# Shaping a helical minibinder to an Acutalibacter protein

An arginine stands at the start of a helix in the target, offering both a positive charge and a long flank for other side chains to lie against. The target is annotated as a group-specific protein from an unclassified Acutalibacter, and the sequence may represent one domain of it.

Target sequence: MTFYIGSCLGNRETVSWFARRLREQGWEQTYDWTRIPPEAVTPEHLKEIARLEERAIREADVVVILLPGGRGTHVELGMALALGKRVYLCAAGAEAFAPESAVGFYHLPGVVRLTGTDEENLSHILPEERG

Starting minibinder, 79 residues: MTLAEFIEELEERGAGEEEIAAYVAYDLFSLRERNILSDELVERAVDLFAKGFYSEGLSGFEEHLEEFEELFAEVRAAS

In silico complex, binder last:
Amino acid sequence: MTFYIGSCLGNRETVSWFARRLREQGWEQTYDWTRIPPEAVTPEHLKEIARLEERAIREADVVVILLPGGRGTHVELGMALALGKRVYLCAAGAEAFAPESAVGFYHLPGVVRLTGTDEENLSHILPEERG
Amino acid sequence: MTLAEFIEELEERGAGEEEIAAYVAYDLFSLRERNILSDELVERAVDLFAKGFYSEGLSGFEEHLEEFEELFAEVRAAS
Repeated sequence: MTFYIGSCLGNRETVSWFARRLREQGWEQTYDWTRIPPEAVTPEHLKEIARLEERAIREADVVVILLPGGRGTHVELGMALALGKRVYLCAAGAEAFAPESAVGFYHLPGVVRLTGTDEENLSHILPEERG
Repeated sequence: MTLAEFIEELEERGAGEEEIAAYVAYDLFSLRERNILSDELVERAVDLFAKGFYSEGLSGFEEHLEEFEELFAEVRAAS
């Protein structure tokens, strides 16, 4: 099982925790953007980073999006869903998915919405081998 | 419907620039999944997303709207 995790830069610690837990289960991370130093995330380098991320999403079986996310995270969300990836969209609370939103992208078929703790969401994403 | 009209509809429904970015990316990369986009067109699309959404946001995207429209036109012609 291969995976990619998208989120904002401020969420690096949670991303690293999720990635470590998935790797402990034998999953392979397609790209670890958290290893890029913050000073290297510059406008000049955004094109290269975007190309690496596009490839990583294309090669992933599962894409995990940890909200809140910025514009780039949402490009990744749209790309992942369009490419037919299993998309898990994690938010801190249910208000992120409130039905009064006029734009329903989070509610498209193929998006699995999760509002639990990080541990609960991780347990939902991991397949149960002893079903 | 043009890309500009699509974005205007999303804005009228209350979408912010993050949700607009998701929809535009979804629309374009759905064409790649159908094997309509060549590798060269994908590279251009990723570069335009980096230029328009990653660095400049929605107003930067609007300044590059003609380039996005040309990309979509090339994709339609290739399909």

The binder laid its second and third helices across a site comprising that arginine, Arg71, the helix it begins, a neighboring helix rich in charged residues, and the stretch around Val103 and Phe105. Each variant was made from the best design so far, called the reference, and compared with it. Structures and outcomes were computed rather than measured, with changes in binding reflecting how a structure prediction model rated each interface.

## 1. F49Y

Phe49, on the binder's third helix, rested against the target's Val75. Adding a hydroxyl reduced predicted binding. Tyr49 still touched Val75 but found no hydrogen-bond partner on the target, suggesting that a polar group had entered nonpolar surroundings without compensation.

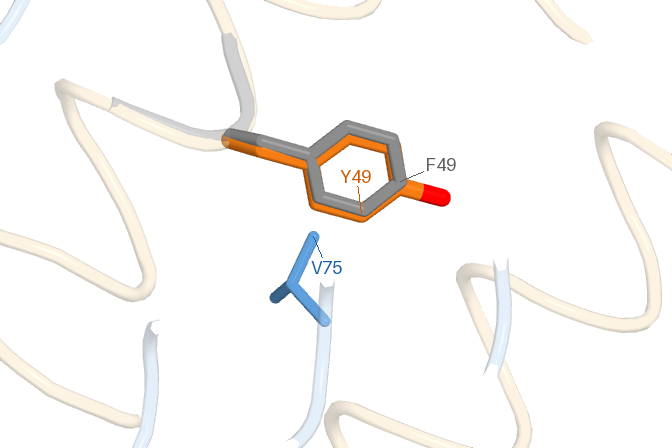
F49Y beside target Val75, with the old side chain gray, the new one orange and the target's residues blue. These views use one predicted model apiece and draw its polar contacts as dashes; the discussion ignores those that don't recur across predictions.

## 2. Y26N

Tyr26, on the binder's second helix, covered the target's Gly78, Leu81, Ala82 and Phe105. With asparagine there, predicted binding was essentially unchanged, and tyrosine was retained. Asn26 gave up Leu81 and Ala82 but hydrogen-bonded to the Gly78 backbone, which may have offset the lost packing.

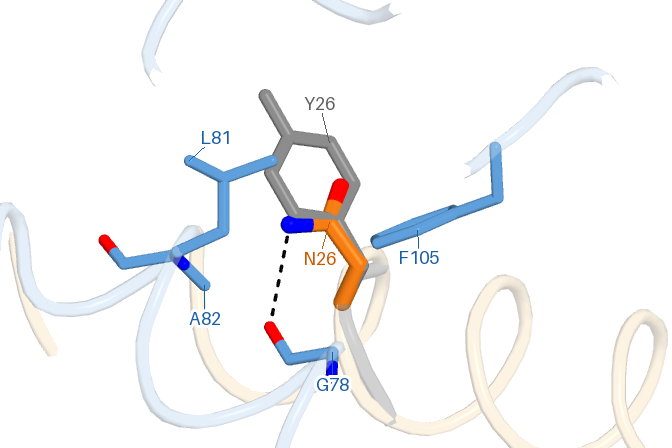
Y26N with target Gly78, Leu81, Ala82 and Phe105.

## 3. G57P

Gly57, in the loop after the binder's third helix, only grazed the target's Arg71. Proline was predicted to be harmless but brought no gain, so it was not adopted. It made no lasting target contact, and the loop apparently tolerated a stiffer backbone here.

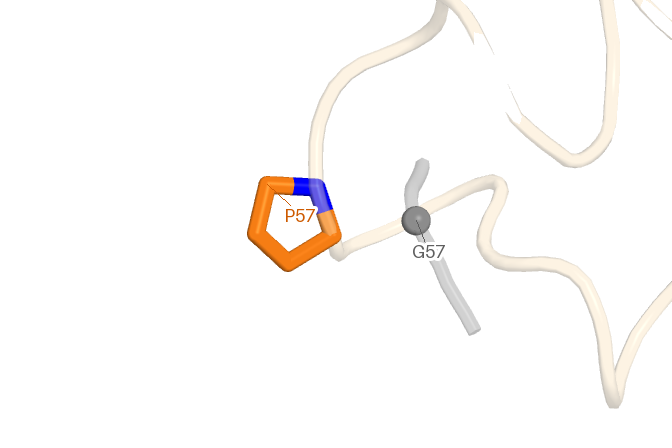
G57P, with the old binder laid onto the new pose and no target residue near enough to draw.

## 4. E33R and S55D

The binder's Glu33, on the second helix, lay at the fringe of the target's Ala82 and Leu83, while its loop residue Ser55 brushed the target's Leu46 and Arg71. Predicted affinity increased, and this variant became the reference.

Arg33 reached the target's Leu83 and Gly84, and Asp55 settled against Leu46. Arginine may suit this spot because the carboxyl end of a helix, here the target's, favors positive charge. Either replacement, or both, could have supplied the gain.

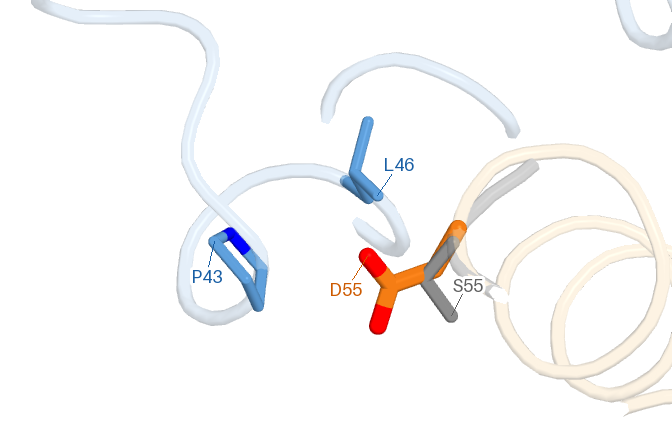
S55D with target Pro43 and Leu46.

## 5. E17K and G52A

Glu17, early in the binder's second helix, formed a salt bridge with the target's Arg71. Gly52, in the third helix, had no regular target contact. The pair was predicted to improve binding and was carried forward.

Lys17 still lay against Arg71, now with like charges close together, and Ala52 remained off the interface. The binder's Glu18 and Ala21 gained packing on Arg71, while its Phe53 and Tyr54 lost backbone hydrogen bonds to that residue. Alanine may have steadied the helix, or the rearrangement around Arg71 may have helped; the two effects were not separated.

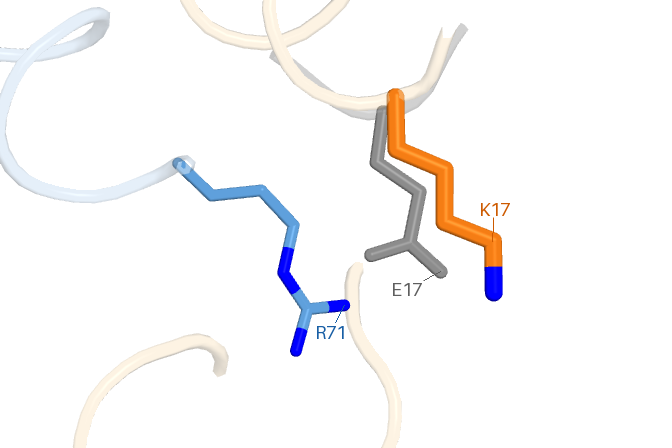
E17K beside target Arg71.

## 6. L58A

The binder's loop residue Leu58 made only glancing contact with the target's Arg71. Trimming it to alanine improved predicted binding, giving a new reference. The backbone of Ala58 now hydrogen-bonded to Arg71, and the binder's Tyr54 gained contact with the target's Ala50. Shedding a bulky, poorly used hydrophobic group probably let the loop settle more comfortably.

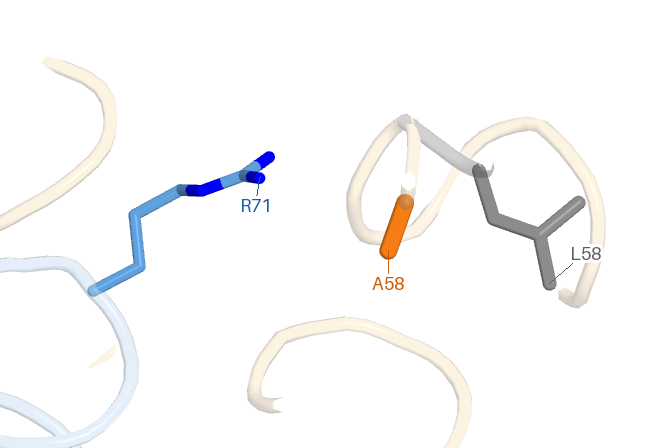
L58A beside target Arg71.

## 7. Y23R

Tyr23, on the binder's second helix, lay against the target's Val103 and Phe105 and hydrogen-bonded to the Phe105 backbone. Arginine was predicted to be harmful. It kept only the packing on Phe105, so a flexible, charged chain seemed a poor substitute for a ring that provided both a nonpolar face and a well-placed hydroxyl.

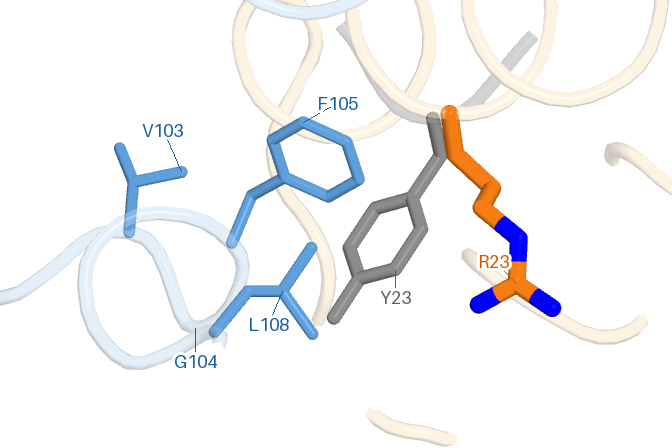
Y23R with target Val103, Gly104, Phe105 and Leu108.

## 8. R32Y

Arg32, on the binder's second helix, touched the target's Leu83 and sat near the like charge of its Arg58. Predicted affinity decreased with tyrosine. Yet Tyr32 removed the charge repulsion, hydrogen-bonded to Arg58 and packed against both target residues. These contacts did not explain the loss.

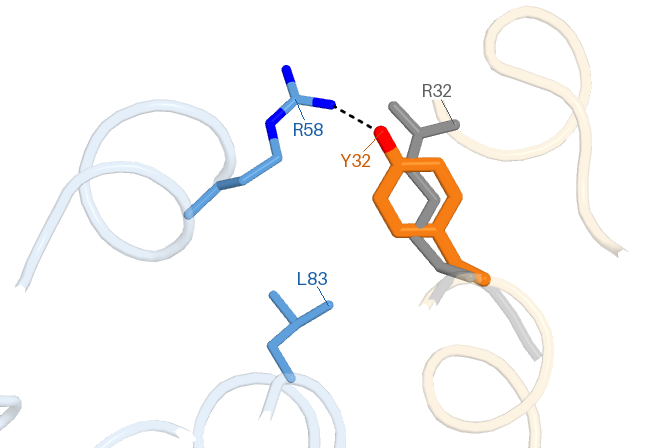
R32Y with target Arg58 and Leu83.

## 9. R32Y and V46I

The replacement of the binder's Arg32, beside target Arg58 and Leu83, was combined with one at Val46, which nestled from the third helix among the target's Ala50, Arg51 and Glu54. This variant was inferior to the reference by the score.

Tyr32 again hydrogen-bonded to Arg58. Ile46 kept valine's partners, but the binder's Val42 left the target's Glu54, and its Glu43 lost a salt bridge to Arg51. The larger side chain may have nudged the helices apart, although R32Y alone could account for the decline.

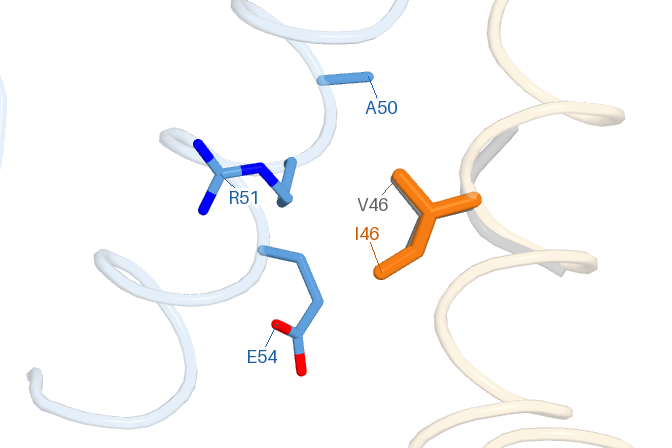
V46I with target Ala50, Arg51 and Glu54.

## 10. A15E and K51H

Ala15, in the loop before the binder's second helix, sat against the target's Val103, and Lys51, on the third helix, skimmed the target's Lys47. Together the replacements were predicted to impair binding.

Glu15 only grazed Val103 and Gly104, His51 had no persistent target contact, and the binder's Tyr23 slipped off Val103. A carboxylate beside a nonpolar valine was a plausible cause, though neither replacement was tested alone.

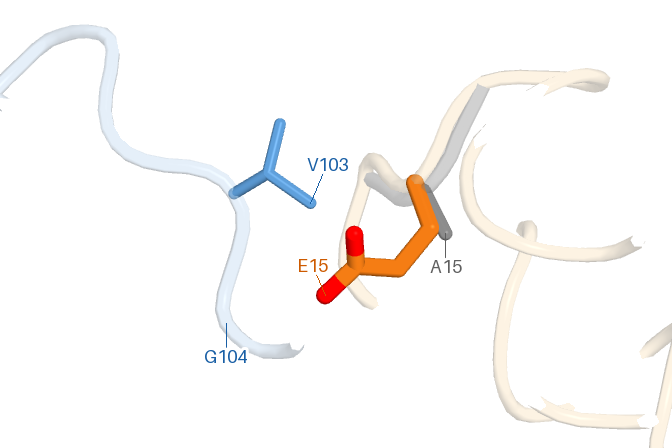
A15E with target Val103 and Gly104.

## 11. A25V and A52L

Ala25, on the binder's second helix, fitted against the target's Val75 and Gly78, whereas the binder's Ala52 made no steady target contact. Predicted binding was sharply reduced.

Val25 added the target's Met79, and Leu52 brushed Arg71, but the binder's Ala15 and Tyr23 lost Val103 and its Phe53 lost Arg71. Glycine lets an opposing helix approach closely, so valine may have acted as a wedge. Crowding by Leu52 was also possible.

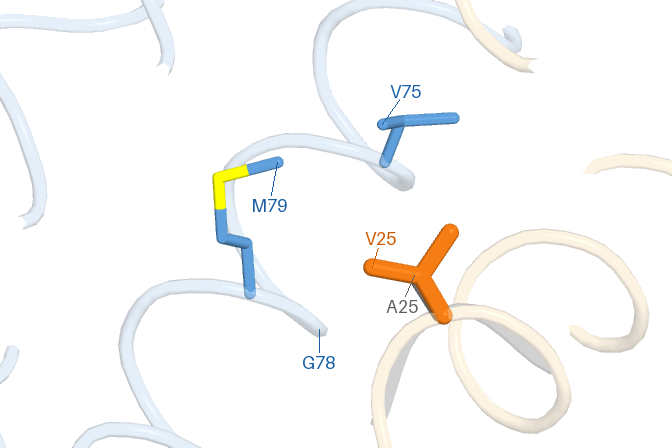
A25V with target Val75, Gly78 and Met79.

## 12. Y23R and V46I

This variant replaced the binder's Tyr23, which engaged target Val103 and Phe105, and its Val46, which met target Ala50, Arg51 and Glu54. Predicted affinity fell. Arg23 again retained only the Phe105 packing, and Ile46 acquired no new partner. The loss was of the same order as with Y23R alone, so isoleucine offered no evident rescue.

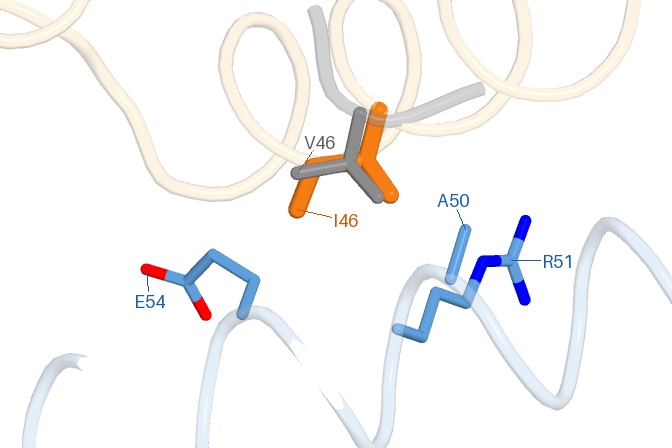
V46I among target Ala50, Arg51 and Glu54.

## 13. E18K

Glu18, on the binder's second helix, lay against the target's Gly70, Arg71 and His74. Reversing its charge was predicted to be very harmful.

Lys18 hydrogen-bonded to the target's Gly69 backbone and kept Gly70 and His74, but it left Arg71, as did the binder's Ala58. The amino end of a helix and a nearby arginine both favor negative charge, which probably made lysine a mismatch, especially with Lys17 already beside it in the binder.

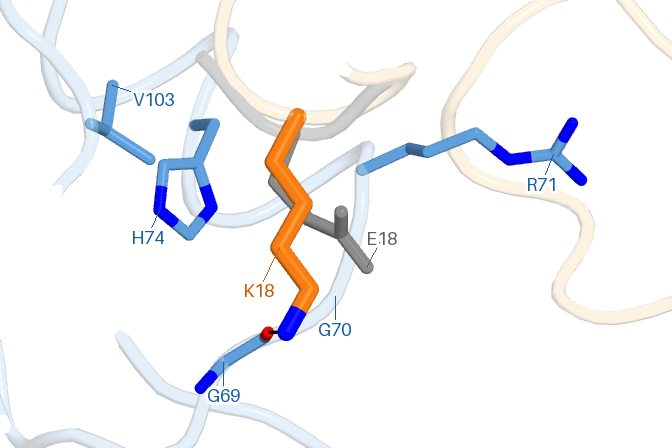
E18K with target Gly69, Gly70, Arg71, His74 and Val103.

## 14. Y23R and F49Y

Two aromatic binder residues were replaced together: Tyr23, at the target's Val103 and Phe105, and Phe49, at its Val75. The variant was far inferior by the score. Arg23 lacked the Val103 contact and the backbone hydrogen bond, while Tyr49 gained nothing beyond Val75. Each replacement had been unfavorable alone, and their costs appeared to accumulate.

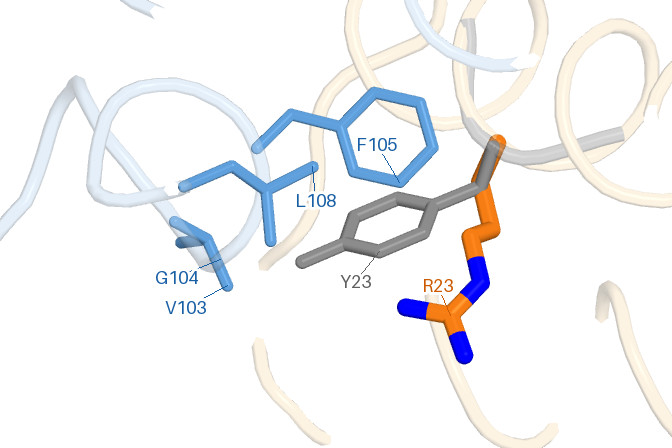
Y23R with target Val103, Gly104, Phe105 and Leu108.

## 15. A58N

The binder's Ala58 hydrogen-bonded through its backbone to the target's Arg71. Asparagine left predicted binding about the same, and alanine stayed. Asn58 made no steady target contact, which suggested that the hydrogen bond was dispensable and that the earlier gain owed more to removing leucine.

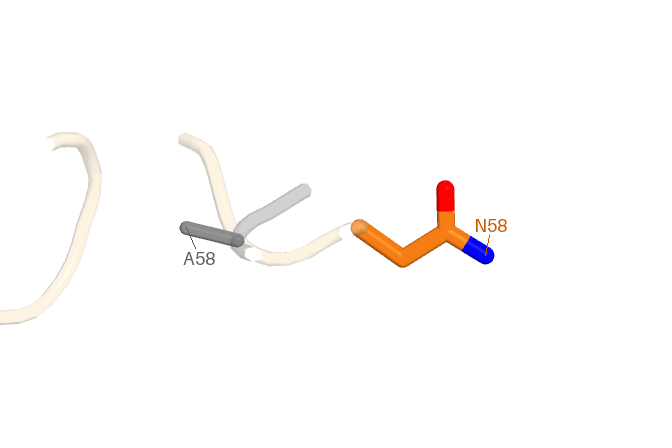
A58N, with the old binder laid onto the new pose and no target residue within drawing range.

## 16. D27H and F49Y

Asp27, on the binder's second helix, had no consistent target contact, and the binder's Phe49 leaned on the target's Val75. Predicted affinity decreased steeply.

His27 stayed off the interface and Tyr49 stayed on Val75, but the binder's Glu18 lost Arg71 and its Ala15 and Tyr23 lost Val103. The drop exceeded that for F49Y alone, hinting at an indirect cost of histidine, although that earlier comparison used a different reference.

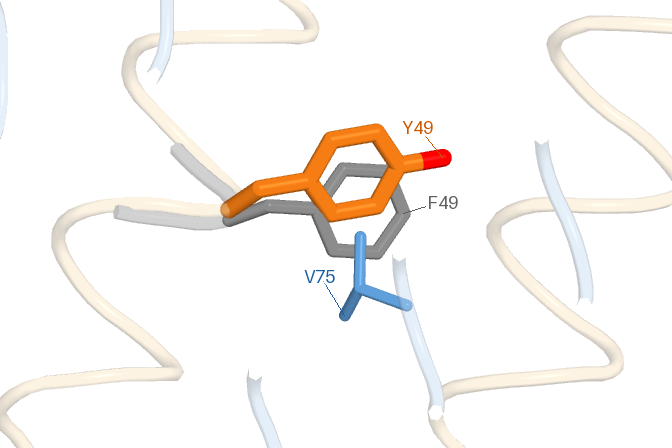
F49Y beside target Val75.

## 17. R33E and A58L

The binder's Arg33 lay across the target's Ala82, Leu83 and Gly84, and its Ala58 backbone bonded to the target's Arg71. Restoring the starting residue at both positions was predicted to impair binding severely.

Glu33 and Leu58 made only marginal contacts, and the binder's Arg32 lost Leu83. The result agreed with the earlier gains at these positions without showing how the loss was divided.

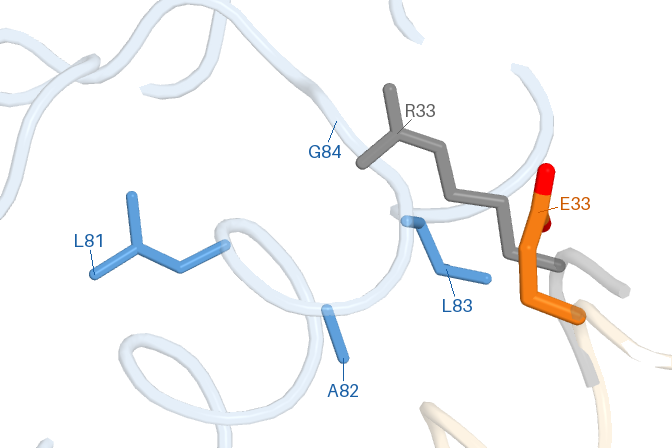
R33E with target Leu81, Ala82, Leu83 and Gly84.

## 18. R13I and F29L

Arg13, on the binder's first helix, touched the target's Val103, and Phe29, on the second, rested on the target's Met79. Predicted binding was reduced.

Ile13 merely brushed the target's Ala102, and the binder's Ala15 and Tyr23 also lost Val103. Leu29 kept Met79, and the binder's Arg32 gained a salt bridge with the target's Glu54. Thinner coverage of Val103 or the loss of the aromatic ring may have outweighed that bridge.

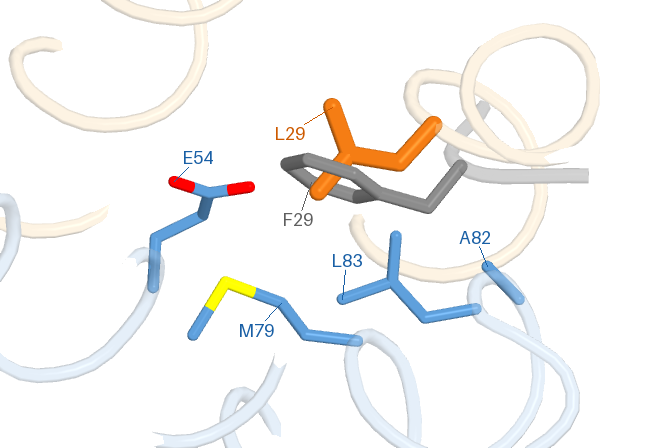
F29L with target Glu54, Met79, Ala82 and Leu83.

## The final design

The best design was variant 6, carrying E17K, E33R, G52A, S55D and L58A. Its predicted binding was greatly improved over the start, and its interface was modelled with confidence.

Final sequence: MTLAEFIEELEERGAGKEEIAAYVAYDLFSLRRRNILSDELVERAVDLFAKAFYDEGASGFEEHLEEFEELFAEVRAAS

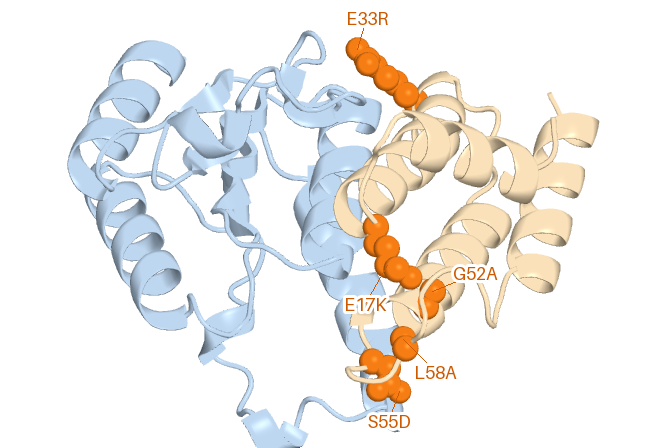
The final complex, with the target pale blue, the binder pale orange and the side chains that differ from the start shown as orange spheres.

## What the target wants from a binder

The predictions favored a nonpolar center over the target's Val75, Gly78 and Met79, supplied by the binder's Ala25, Phe29 and Phe49. The evidence was clearest for phenylalanine rather than tyrosine at position 49, since the other two were changed only in pairs. At the target's Val103 and Phe105, they favored the ring and hydroxyl of binder Tyr23, with Arg13 and Ala15 alongside. Binder position 26 accepted either tyrosine or asparagine.

Around the target's Arg71, the predictions favored glutamate at binder position 18 and alanine or asparagine at 58, whereas the salt bridge from position 17 was expendable. Binder Arg32 was preferred to tyrosine beside the target's Leu83, and Arg33, Ala52 and Asp55 each arrived in a favorable pair. Against the target's charged helix, the best design kept Val46, with Glu43 and Asp47 forming salt bridges to the target's Arg51.

The replacements to avoid, by these predictions, were lysine at binder position 18, arginine at 23, tyrosine at 32 or 49 and leucine at 58. Added bulk at 25 or 52 and negative charge at 15 or 33 were also suspect. A new hydrogen bond or a relieved charge repulsion was not, by itself, a reliable sign of better predicted binding.